# Replacements in a minibinder against 5-formyltetrahydrofolate cyclo-ligase

The target was 5-formyltetrahydrofolate cyclo-ligase from Bacillota.

Target sequence: MVSAREQRQTWRREMQERRARMTPEQVQNYSRAIAVKLMILPPVRGAITIMGFASFGNEVDLVPWLEGLSAEGRTVLFPRVESDGTMVAVELTSWANTRRGSFGIREPLGDPFPLAGIDAVIVPGLVFDGKGYRLGYGKGYYDRFLKPLSSRTFICGVGYDFQVIDTVLPHEADVAMDWIVTERSELAVNWDFF

Starting binder sequence: MTEKEKIAKEVKKKLIELAKELGIKPKQVEVWIDKNGDVQVYFLKKKLPSDKPQGGKLTITFDPETESIDDILKVLRRYVVGMAPN

Folding the sequences together gives this model.
Amino acid sequence: MVSAREQRQTWRREMQERRARMTPEQVQNYSRAIAVKLMILPPVRGAITIMGFASFGNEVDLVPWLEGLSAEGRTVLFPRVESDGTMVAVELTSWANTRRGSFGIREPLGDPFPLAGIDAVIVPGLVFDGKGYRLGYGKGYYDRFLKPLSSRTFICGVGYDFQVIDTVLPHEADVAMDWIVTERSELAVNWDFF
Amino acid sequence: MTEKEKIAKEVKKKLIELAKELGIKPKQVEVWIDKNGDVQVYFLKKKLPSDKPQGGKLTITFDPETESIDDILKVLRRYVVGMAPN
């Protein structure tokens, strides 16, 4: 018998391996397709302050799209993990004003941005399911970050089509995404944002 | 009946068959091909219009030159259990 925790660990490893096999061309093409889908979503089009993420490895790469949003005058935030293990959102105004954090990911240096001012959060993950739940790397950073957000804040998970499975066996306290976007599909879970 | 309507009808039929196999009884199942060629799916526990619809809406990108109805169904199957109300 395999416990839910062991099964989730297995899915994480399997998805990391599948993602590692993607070519640079696949990452580029699928990331562009995902960005196109994101830019036309009404809660993203209307968002003034958007939190994205700086990808590493073969993660969905939304950095070019996010830079474009910043050039348009939107406030673009990126995550930073503090020494106490909490994650905050920080505005990225220039790549020169960043540091490398865990896994070599660039993190902005400014002050934490107030959660109440965030209109949309674009969330990475290793695995997603059809109820909007996700698995990350097992550190719980996004799970803890997303929980205090206002119900008005749009939460959109992004990943590749192969990362979507039947269930991730979510914990009771896990936060579901409002939407999930892949290169193949858009799932609307929370009808408040439809 | 147009080709788009034929595809949508077959996808809807297969979705209803899958729901039955899983013991799921949706109140509204709608499938159509939109103006962009993408497959639109409503799989709902409560019918629209509703103050509080339950279930999911799924859009599947579809290229008829390289893909078949079976390819649509492979994508859809990954979502059906999650979209189903418990």
């Amino acid at each position: 018998m395999v416990s839910a925790r062991e099964q989730r660990q297995t899915w994480r490893r399997e998805m990391q391996e599948r993602r590692a096999r993607m070519t640079p061309e696949q990452v580029q093409n699928y990331s562009r397709a995902i960005a196109v889908k994101l830019m036309i979503l009404p809660p993203v089009r209307g968002a003034i302050t958007i939190m994205g993420f700086a990808s590493f490895g073969n993660e969905v790469d939304l950095v070019p799209w996010l830079e474009g949003l910043s050039a348009e005058g939107r406030t673009v935030l990126f995550p930073r993990v503090e020494s106490d293990g909490t994650m905050v959102a920080v505005e990225l105004t220039s790549w020169a004003n960043t540091r490398r954090g865990s896994f070599g990911i660039r993190e902005p240096l400014g002050d934490p941005f107030p959660l109440a001012g965030i209109d949309a959060v674009i969330v990475p993950g290793l695995v997603f399911d059809g109820k909007g739940y996700r698995l990350g790397y097992g550190k719980g950073y996004y799970d803890r970050f997303l929980k205090p957000l206002s119900s008005r804040t749009f939460i959109c998970g992004v990943g590749y089509d192969f990362q979507v499975i039947d269930t991730v066996l979510p914990h009771e306290a896990d936060v579901a995404m409002d939407w999930i976007v892949t290169e193949r599909s858009e799932l609307a879970v929370n009808w408040d944002f439809f | 009946m147009t080709e788009k309507e034929k595809i949508a009808k077959e996808v809807k039929k297969k979705l209803i068959e899958l729901a039955k196999e899983l013991g799921i009884k949706p109140k509204q199942v709608e499938v159509w091909i939109d103006k962009n060629g993408d497959v639109q799916v409503y799989f709902l526990k409560k019918k629209l219009p509703s103050d509080k619809p339950q279930g999911g809406k799924l859009t599947i990108t579809f290229d008829p030159e390289t893909e078949s109805i079976d390819d649509i169904l492979k994508v859809l199957r990954r979502y059906v259990v999650g979209m189903a109300p418990n």

All structures and binding outcomes here were computed predictions, not laboratory measurements.

1. Y42V+L58E changed two strand residues of the starting binder, the first working design. Y42 in strand 2 had rested on target W191 and F194, and L58 in strand 3 on target L187. The pair greatly weakened predicted binding. No reliable bound arrangement emerged. Both replacements removed nonpolar surface, a plausible cause, but their effects could not be separated.

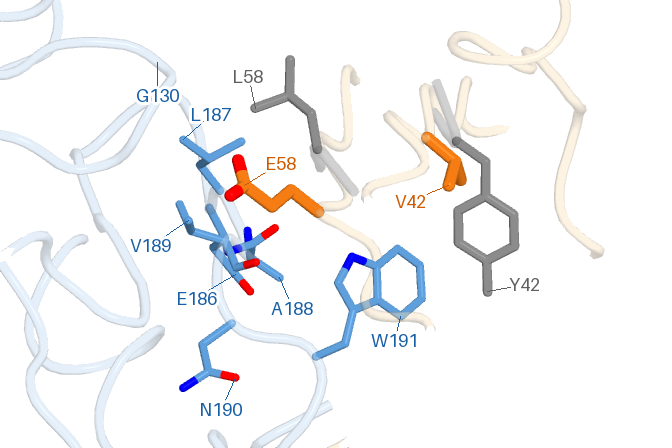
Y42V+L58E laid onto the earlier design's pose near target L187 and W191, with old side chains gray, new ones orange and target residues blue. Throughout, dashed lines are the polar contacts of just the one model drawn; the text follows the consensus of the predictions, so the two can differ.

2. V81Y+G82D altered binder helix 2, where V81 had leaned on target D166 and G82 had grazed target G130, K131 and D166. Versus the working design, the variant was predicted to bind far worse. Y81 hardly reached D166, D82 lay against K131, and binder Y42 and L48 left target W191. Added bulk at either position may have shifted the binder.

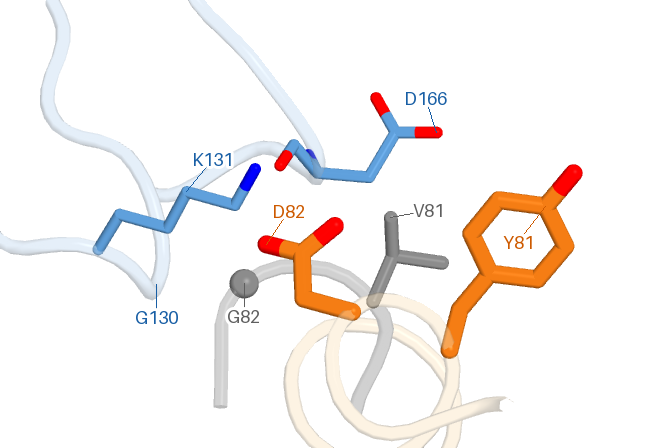
V81Y+G82D beside target G130, K131 and D166.

3. N86W replaced the binder's last residue, a loop position that had only brushed target K131. The predicted outcome for engagement of the target was a loss. Tryptophan made the same faint contact, while binder L48 left target W191 and binder R78 lost its hydrogen bond to the target D161 backbone. The large ring apparently found nothing useful to cover.

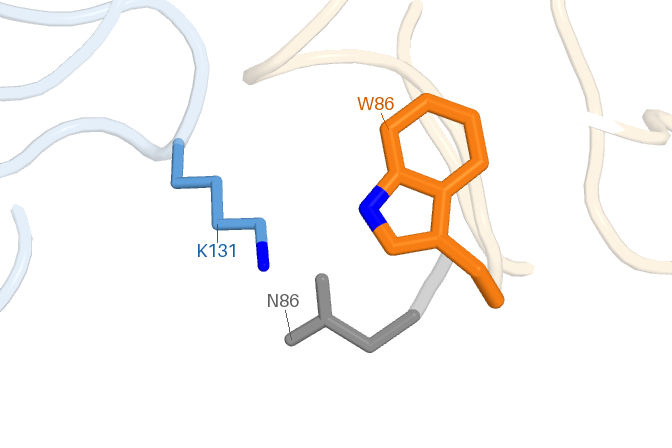
N86W beside target K131.

4. L58K put a positive charge in binder strand 3, where leucine had lain against target L187. It sharply weakened modelled binding. The binder could no longer be placed with confidence. This single replacement suggested that the leucine pairing was central, probably because a charged group is costly to shield from water against a nonpolar partner.

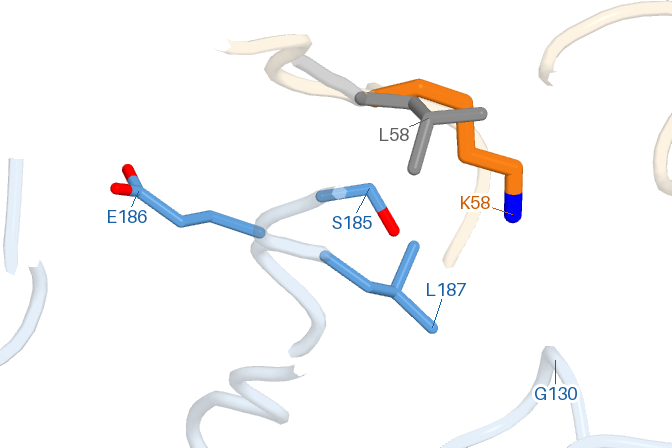
L58K with target G130, S185, E186 and L187.

5. K57R+T61K changed binder strand 3. K57 had paired backbones with target A188 and touched target W191 and F194; T61 had hydrogen-bonded to target R184 and K37. The variant was predicted to bind worse than the working design. Backbone pairing and the aromatic contacts survived, but the K37 bond disappeared and binder Y79 no longer pressed on target S185. Lysine near K37 may have been repelled, although neither replacement was tested alone.

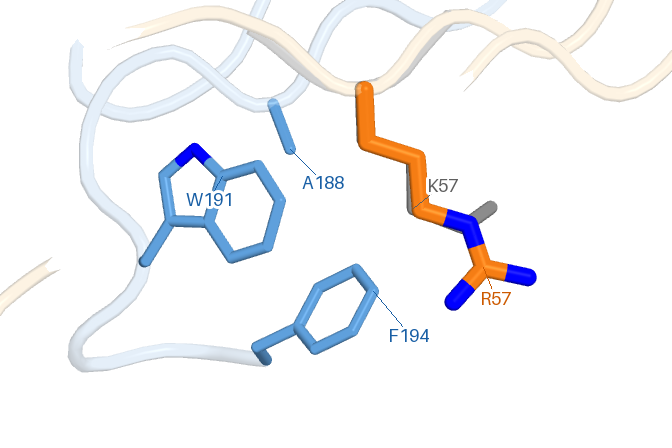
K57R with target A188, W191 and F194.

6. Y79L+M83G trimmed binder helix 2. Y79 had covered target V164, S185 and L187 and hydrogen-bonded to S185, while M83 had touched L187. The computed outcome for engagement was a large loss. No dependable complex was obtained. The missing ring and hydroxyl, the missing methionine, or glycine's tendency to loosen helices could each have contributed.

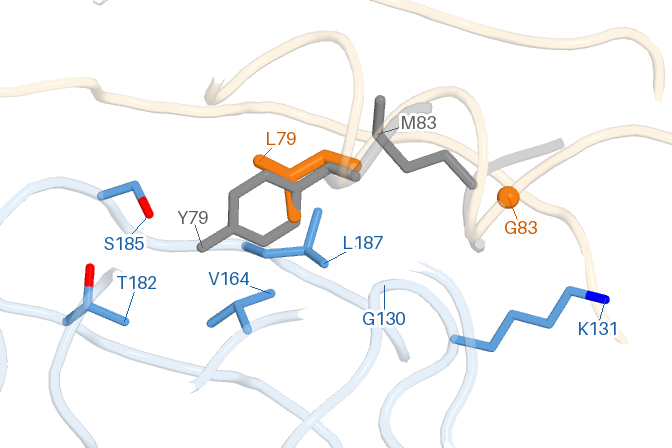
Y79L+M83G near target V164, S185 and L187.

7. I60L exchanged isomers in binder strand 3, where isoleucine had lightly touched target R184 and S185. It greatly weakened predicted binding. L60 settled against R184, but binder Y79 lost its packing against S185, and binder L48 left target W191. Isoleucine branches next to the backbone and suits strands, so its shape may have mattered more than its direct contacts.

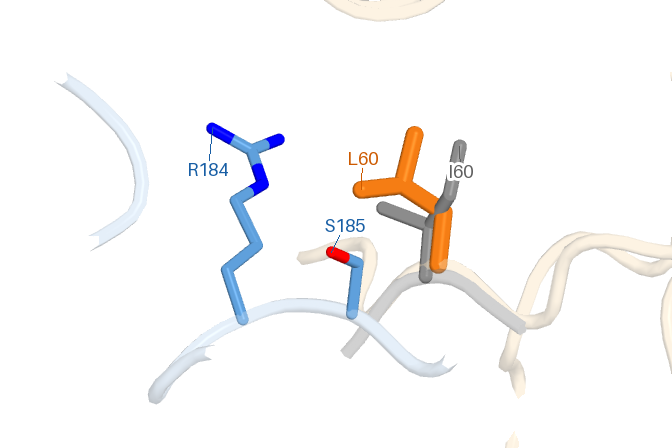
I60L beside target R184 and S185.

8. L58D placed a short acid where the binder's leucine had met target L187. Against the working design, it was predicted to bind far worse. The binder's placement became uncertain. With both charges now disfavored here, the likely problem was loss of nonpolar contact rather than the sign of the charge.

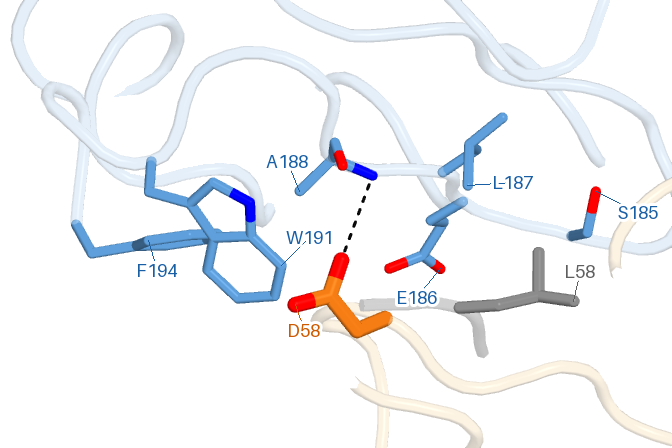
L58D near target S185, E186, L187 and A188.

9. T61Q+Y79S changed the binder threonine that had bonded to target K37 and R184, and the tyrosine that had spanned target V164, S185 and L187. The outcome for predicted engagement was a large loss. No trustworthy pose remained to inspect. Serine was probably too small to stand in for the ring, but this trial alone could not assign the cause.

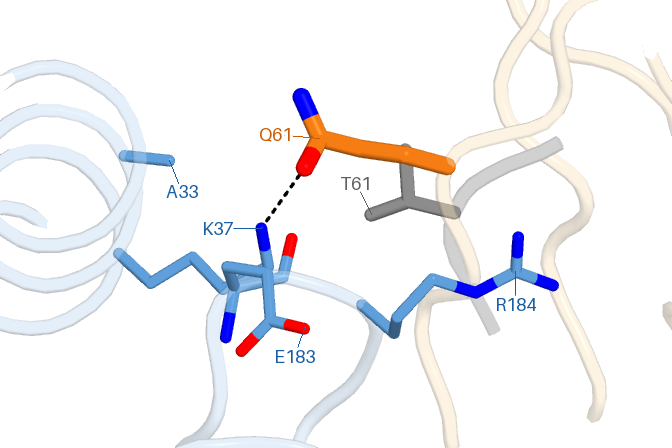
T61Q with target A33, K37, E183 and R184.

10. L48F enlarged a binder loop residue that had rested on target W191. It severely weakened modelled binding. F48 made no consistent contact with the target, so no aromatic stacking was gained. The ring may have disturbed the loop, although the contacts did not explain so large a drop.

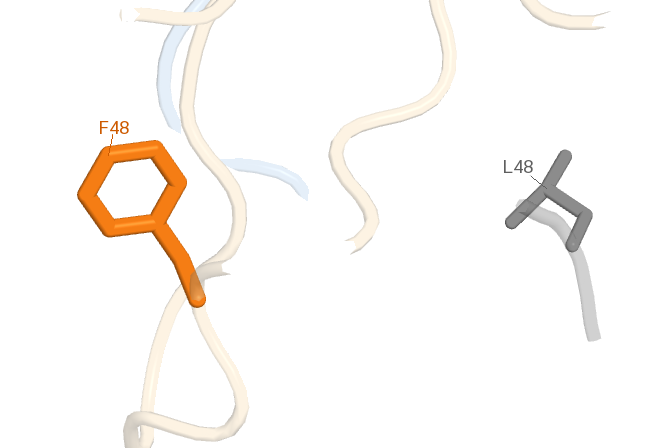
L48F with the old binder laid onto the new pose and no target residue close enough to draw.

11. Y79S alone removed the binder ring that had lain across target V164, S185 and L187. Versus the working design, it was predicted to bind far worse. S79 only skimmed target G130 and L187, the S185 hydrogen bond vanished, and binder L48, T61 and R78 also lost contacts. A hydroxyl seemed of little use without the ring's reach and surface, which could also account for trial 9.

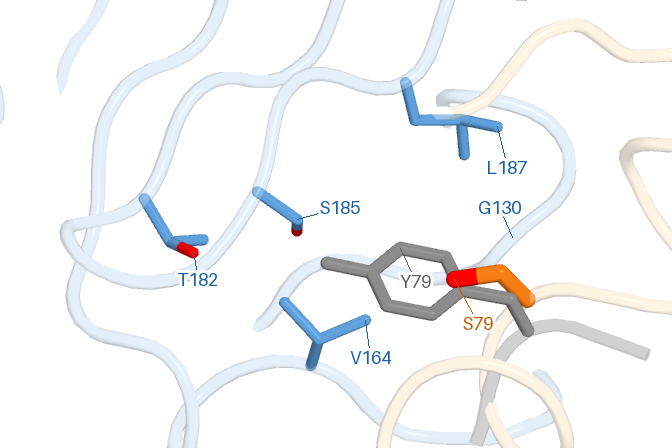
Y79S near target G130, V164, S185 and L187.

12. L58Y introduced an aromatic ring at the binder's contact with target L187. The expected outcome for engagement was a loss. Y58 kept that contact, binder V75 reached target R184, and binder R78 gained a hydrogen bond to the target V164 backbone. Tyrosine cost less than the charged residues had, suggesting that it supplied nonpolar surface but fitted less well than leucine.

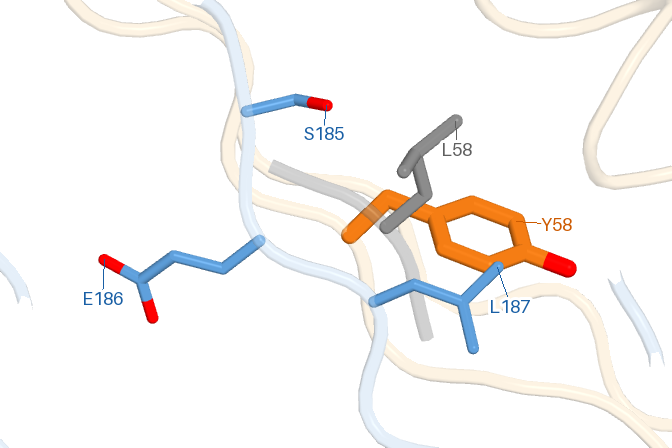
L58Y with target S185, E186 and L187.

13. I60E put an acid in binder strand 3, where isoleucine had grazed target R184 and S185. It greatly weakened computed binding. E60 touched and hydrogen-bonded to S185 but sat near the negative target D161, and binder T61 lost hydrogen bonds to target K37 and R184. Repulsion, together with the loss of isoleucine's shape, probably outweighed the new bond.

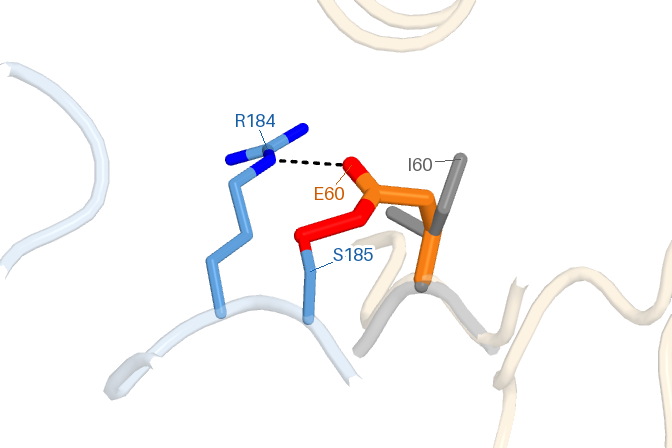
I60E beside target R184 and S185.

14. E67M+Y79A replaced a binder loop glutamate that had formed a salt bridge with target R184, and the tyrosine over target V164, S185 and L187. The variant was predicted to bind far worse than the working design. M67 touched R184 without pairing charges, and A79 scarcely reached target G130 and L187. The result resembled Y79S alone, leaving the salt bridge's own value unresolved.

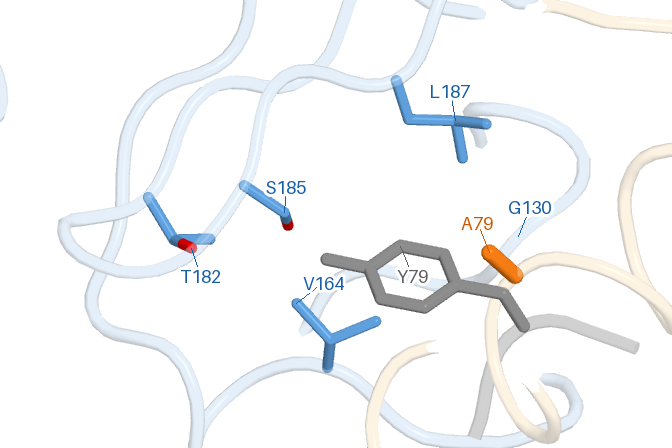
Y79A near target G130, V164, S185 and L187.

15. L73M changed a residue of binder helix 2 that had made no lasting target contact. The predicted outcome for engagement was an improvement, and the variant became the working design. M73 also stayed off the target, while binder V75 gained contact with target R184 and binder L48 left target W191. Methionine may have adjusted how the helix sat within the binder. Both contact changes had also occurred in poorer variants, so they did not explain the gain.

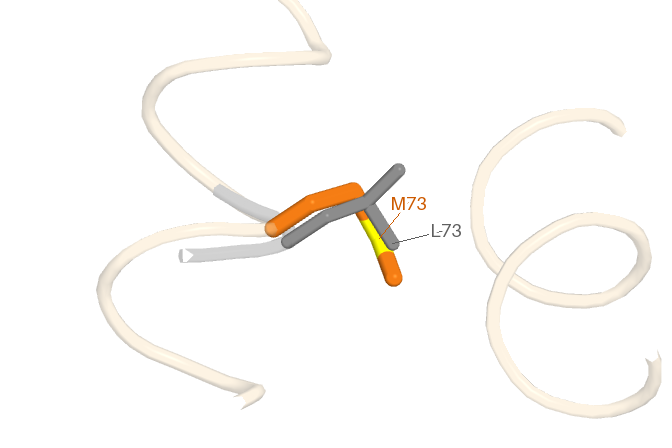
L73M, with no target residue close enough to draw.

16. V75T+V81I, added to L73M, changed binder helix 2 valines that had touched target R184 and D166, respectively. The pair strengthened predicted binding and was carried into the working design. T75 lightly touched target D161 and R184, and I81 stayed against D166. Farther away, target W191 traded binder Y42, L44 and P53 for K47 and the Q54 backbone, while L44 met target F194. These modest changes in polarity and size may have let the binder settle differently, but neither could be credited alone.

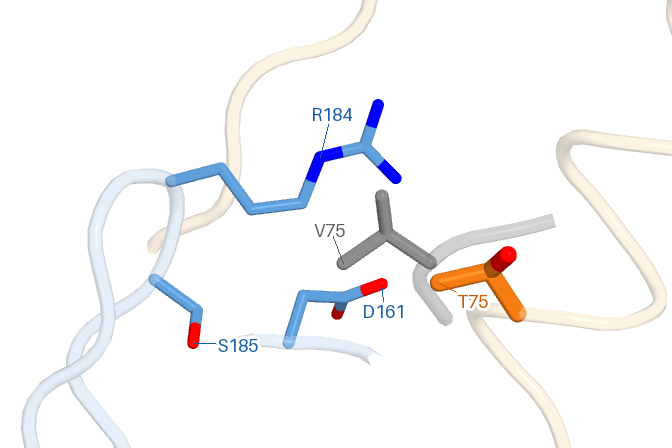
V75T with target D161, R184 and S185.

17. T61Q lengthened a binder strand 3 residue that, in the working design, held target R184 through backbone hydrogen bonds. The variant was predicted to bind about equally well and was not kept. Q61 preserved those bonds and lay against R184, while binder Q54 lost its bond to target W191. The tolerance probably reflected a backbone interaction that a neutral polar side chain left intact.

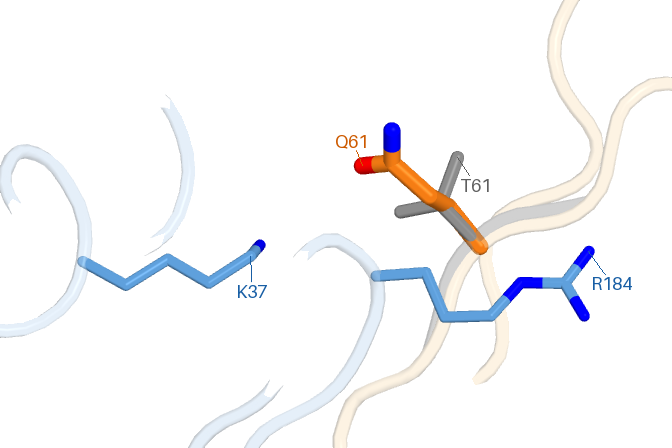
T61Q beside target K37 and R184.

18. G82L added a side chain in binder helix 2, where the glycine backbone had hydrogen-bonded to target K131. The modelled outcome for engagement was a large loss. L82 pressed against target D129, G130, K131 and D166, but the hydrogen bond was gone. Consistent with trial 2, glycine probably allowed a close approach to this target loop that larger residues obstructed.

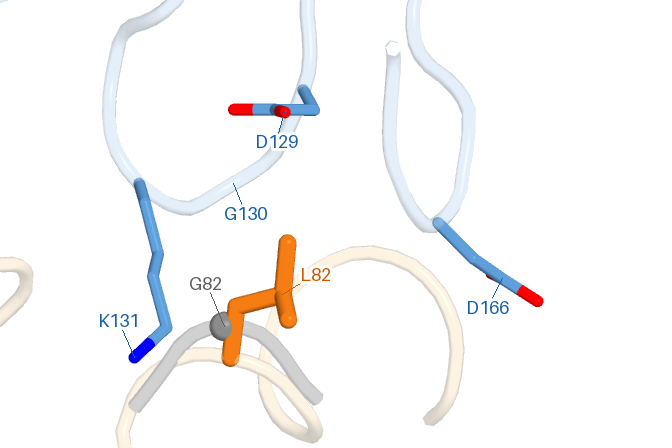
G82L with target D129, G130, K131 and D166.

The best design overall was L73M+V75T+V81I. It was predicted to bind far better than the start, with a confidently modelled interface.

Final binder sequence: MTEKEKIAKEVKKKLIELAKELGIKPKQVEVWIDKNGDVQVYFLKKKLPSDKPQGGKLTITFDPETESIDDIMKTLRRYVIGMAPN

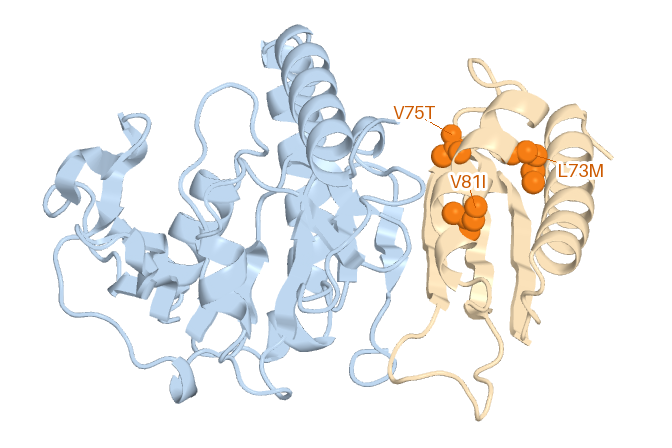
The whole final complex, with the target pale blue, the binder pale orange and side chains that differ from the start as orange spheres.

The predictions favored a binder whose strand 3 paired backbones with the target, joining binder K57, T59 and T61 to target A188, E186 and R184. Beside that pairing, they favored leucine at binder position 58 against target L187, isoleucine at 60, and tyrosine at 79 to cover target V164, S185 and L187 while hydrogen-bonding to S185 and D161. Glycine suited binder position 82 beside target K131. The best design also kept salt bridges from binder E67 to target R184 and from binder R78 to target D161, though neither was tested in isolation.

Predicted gains came from conservative replacements in binder helix 2: methionine at 73, then threonine at 75 together with isoleucine at 81. Binder position 61 accepted either threonine or glutamine. The predictions disfavored charge at 58 and, less severely, tyrosine there. They also disfavored small residues at 79, leucine or glutamate at 60, bulk at 82, and the aromatic replacements at 48 and 86.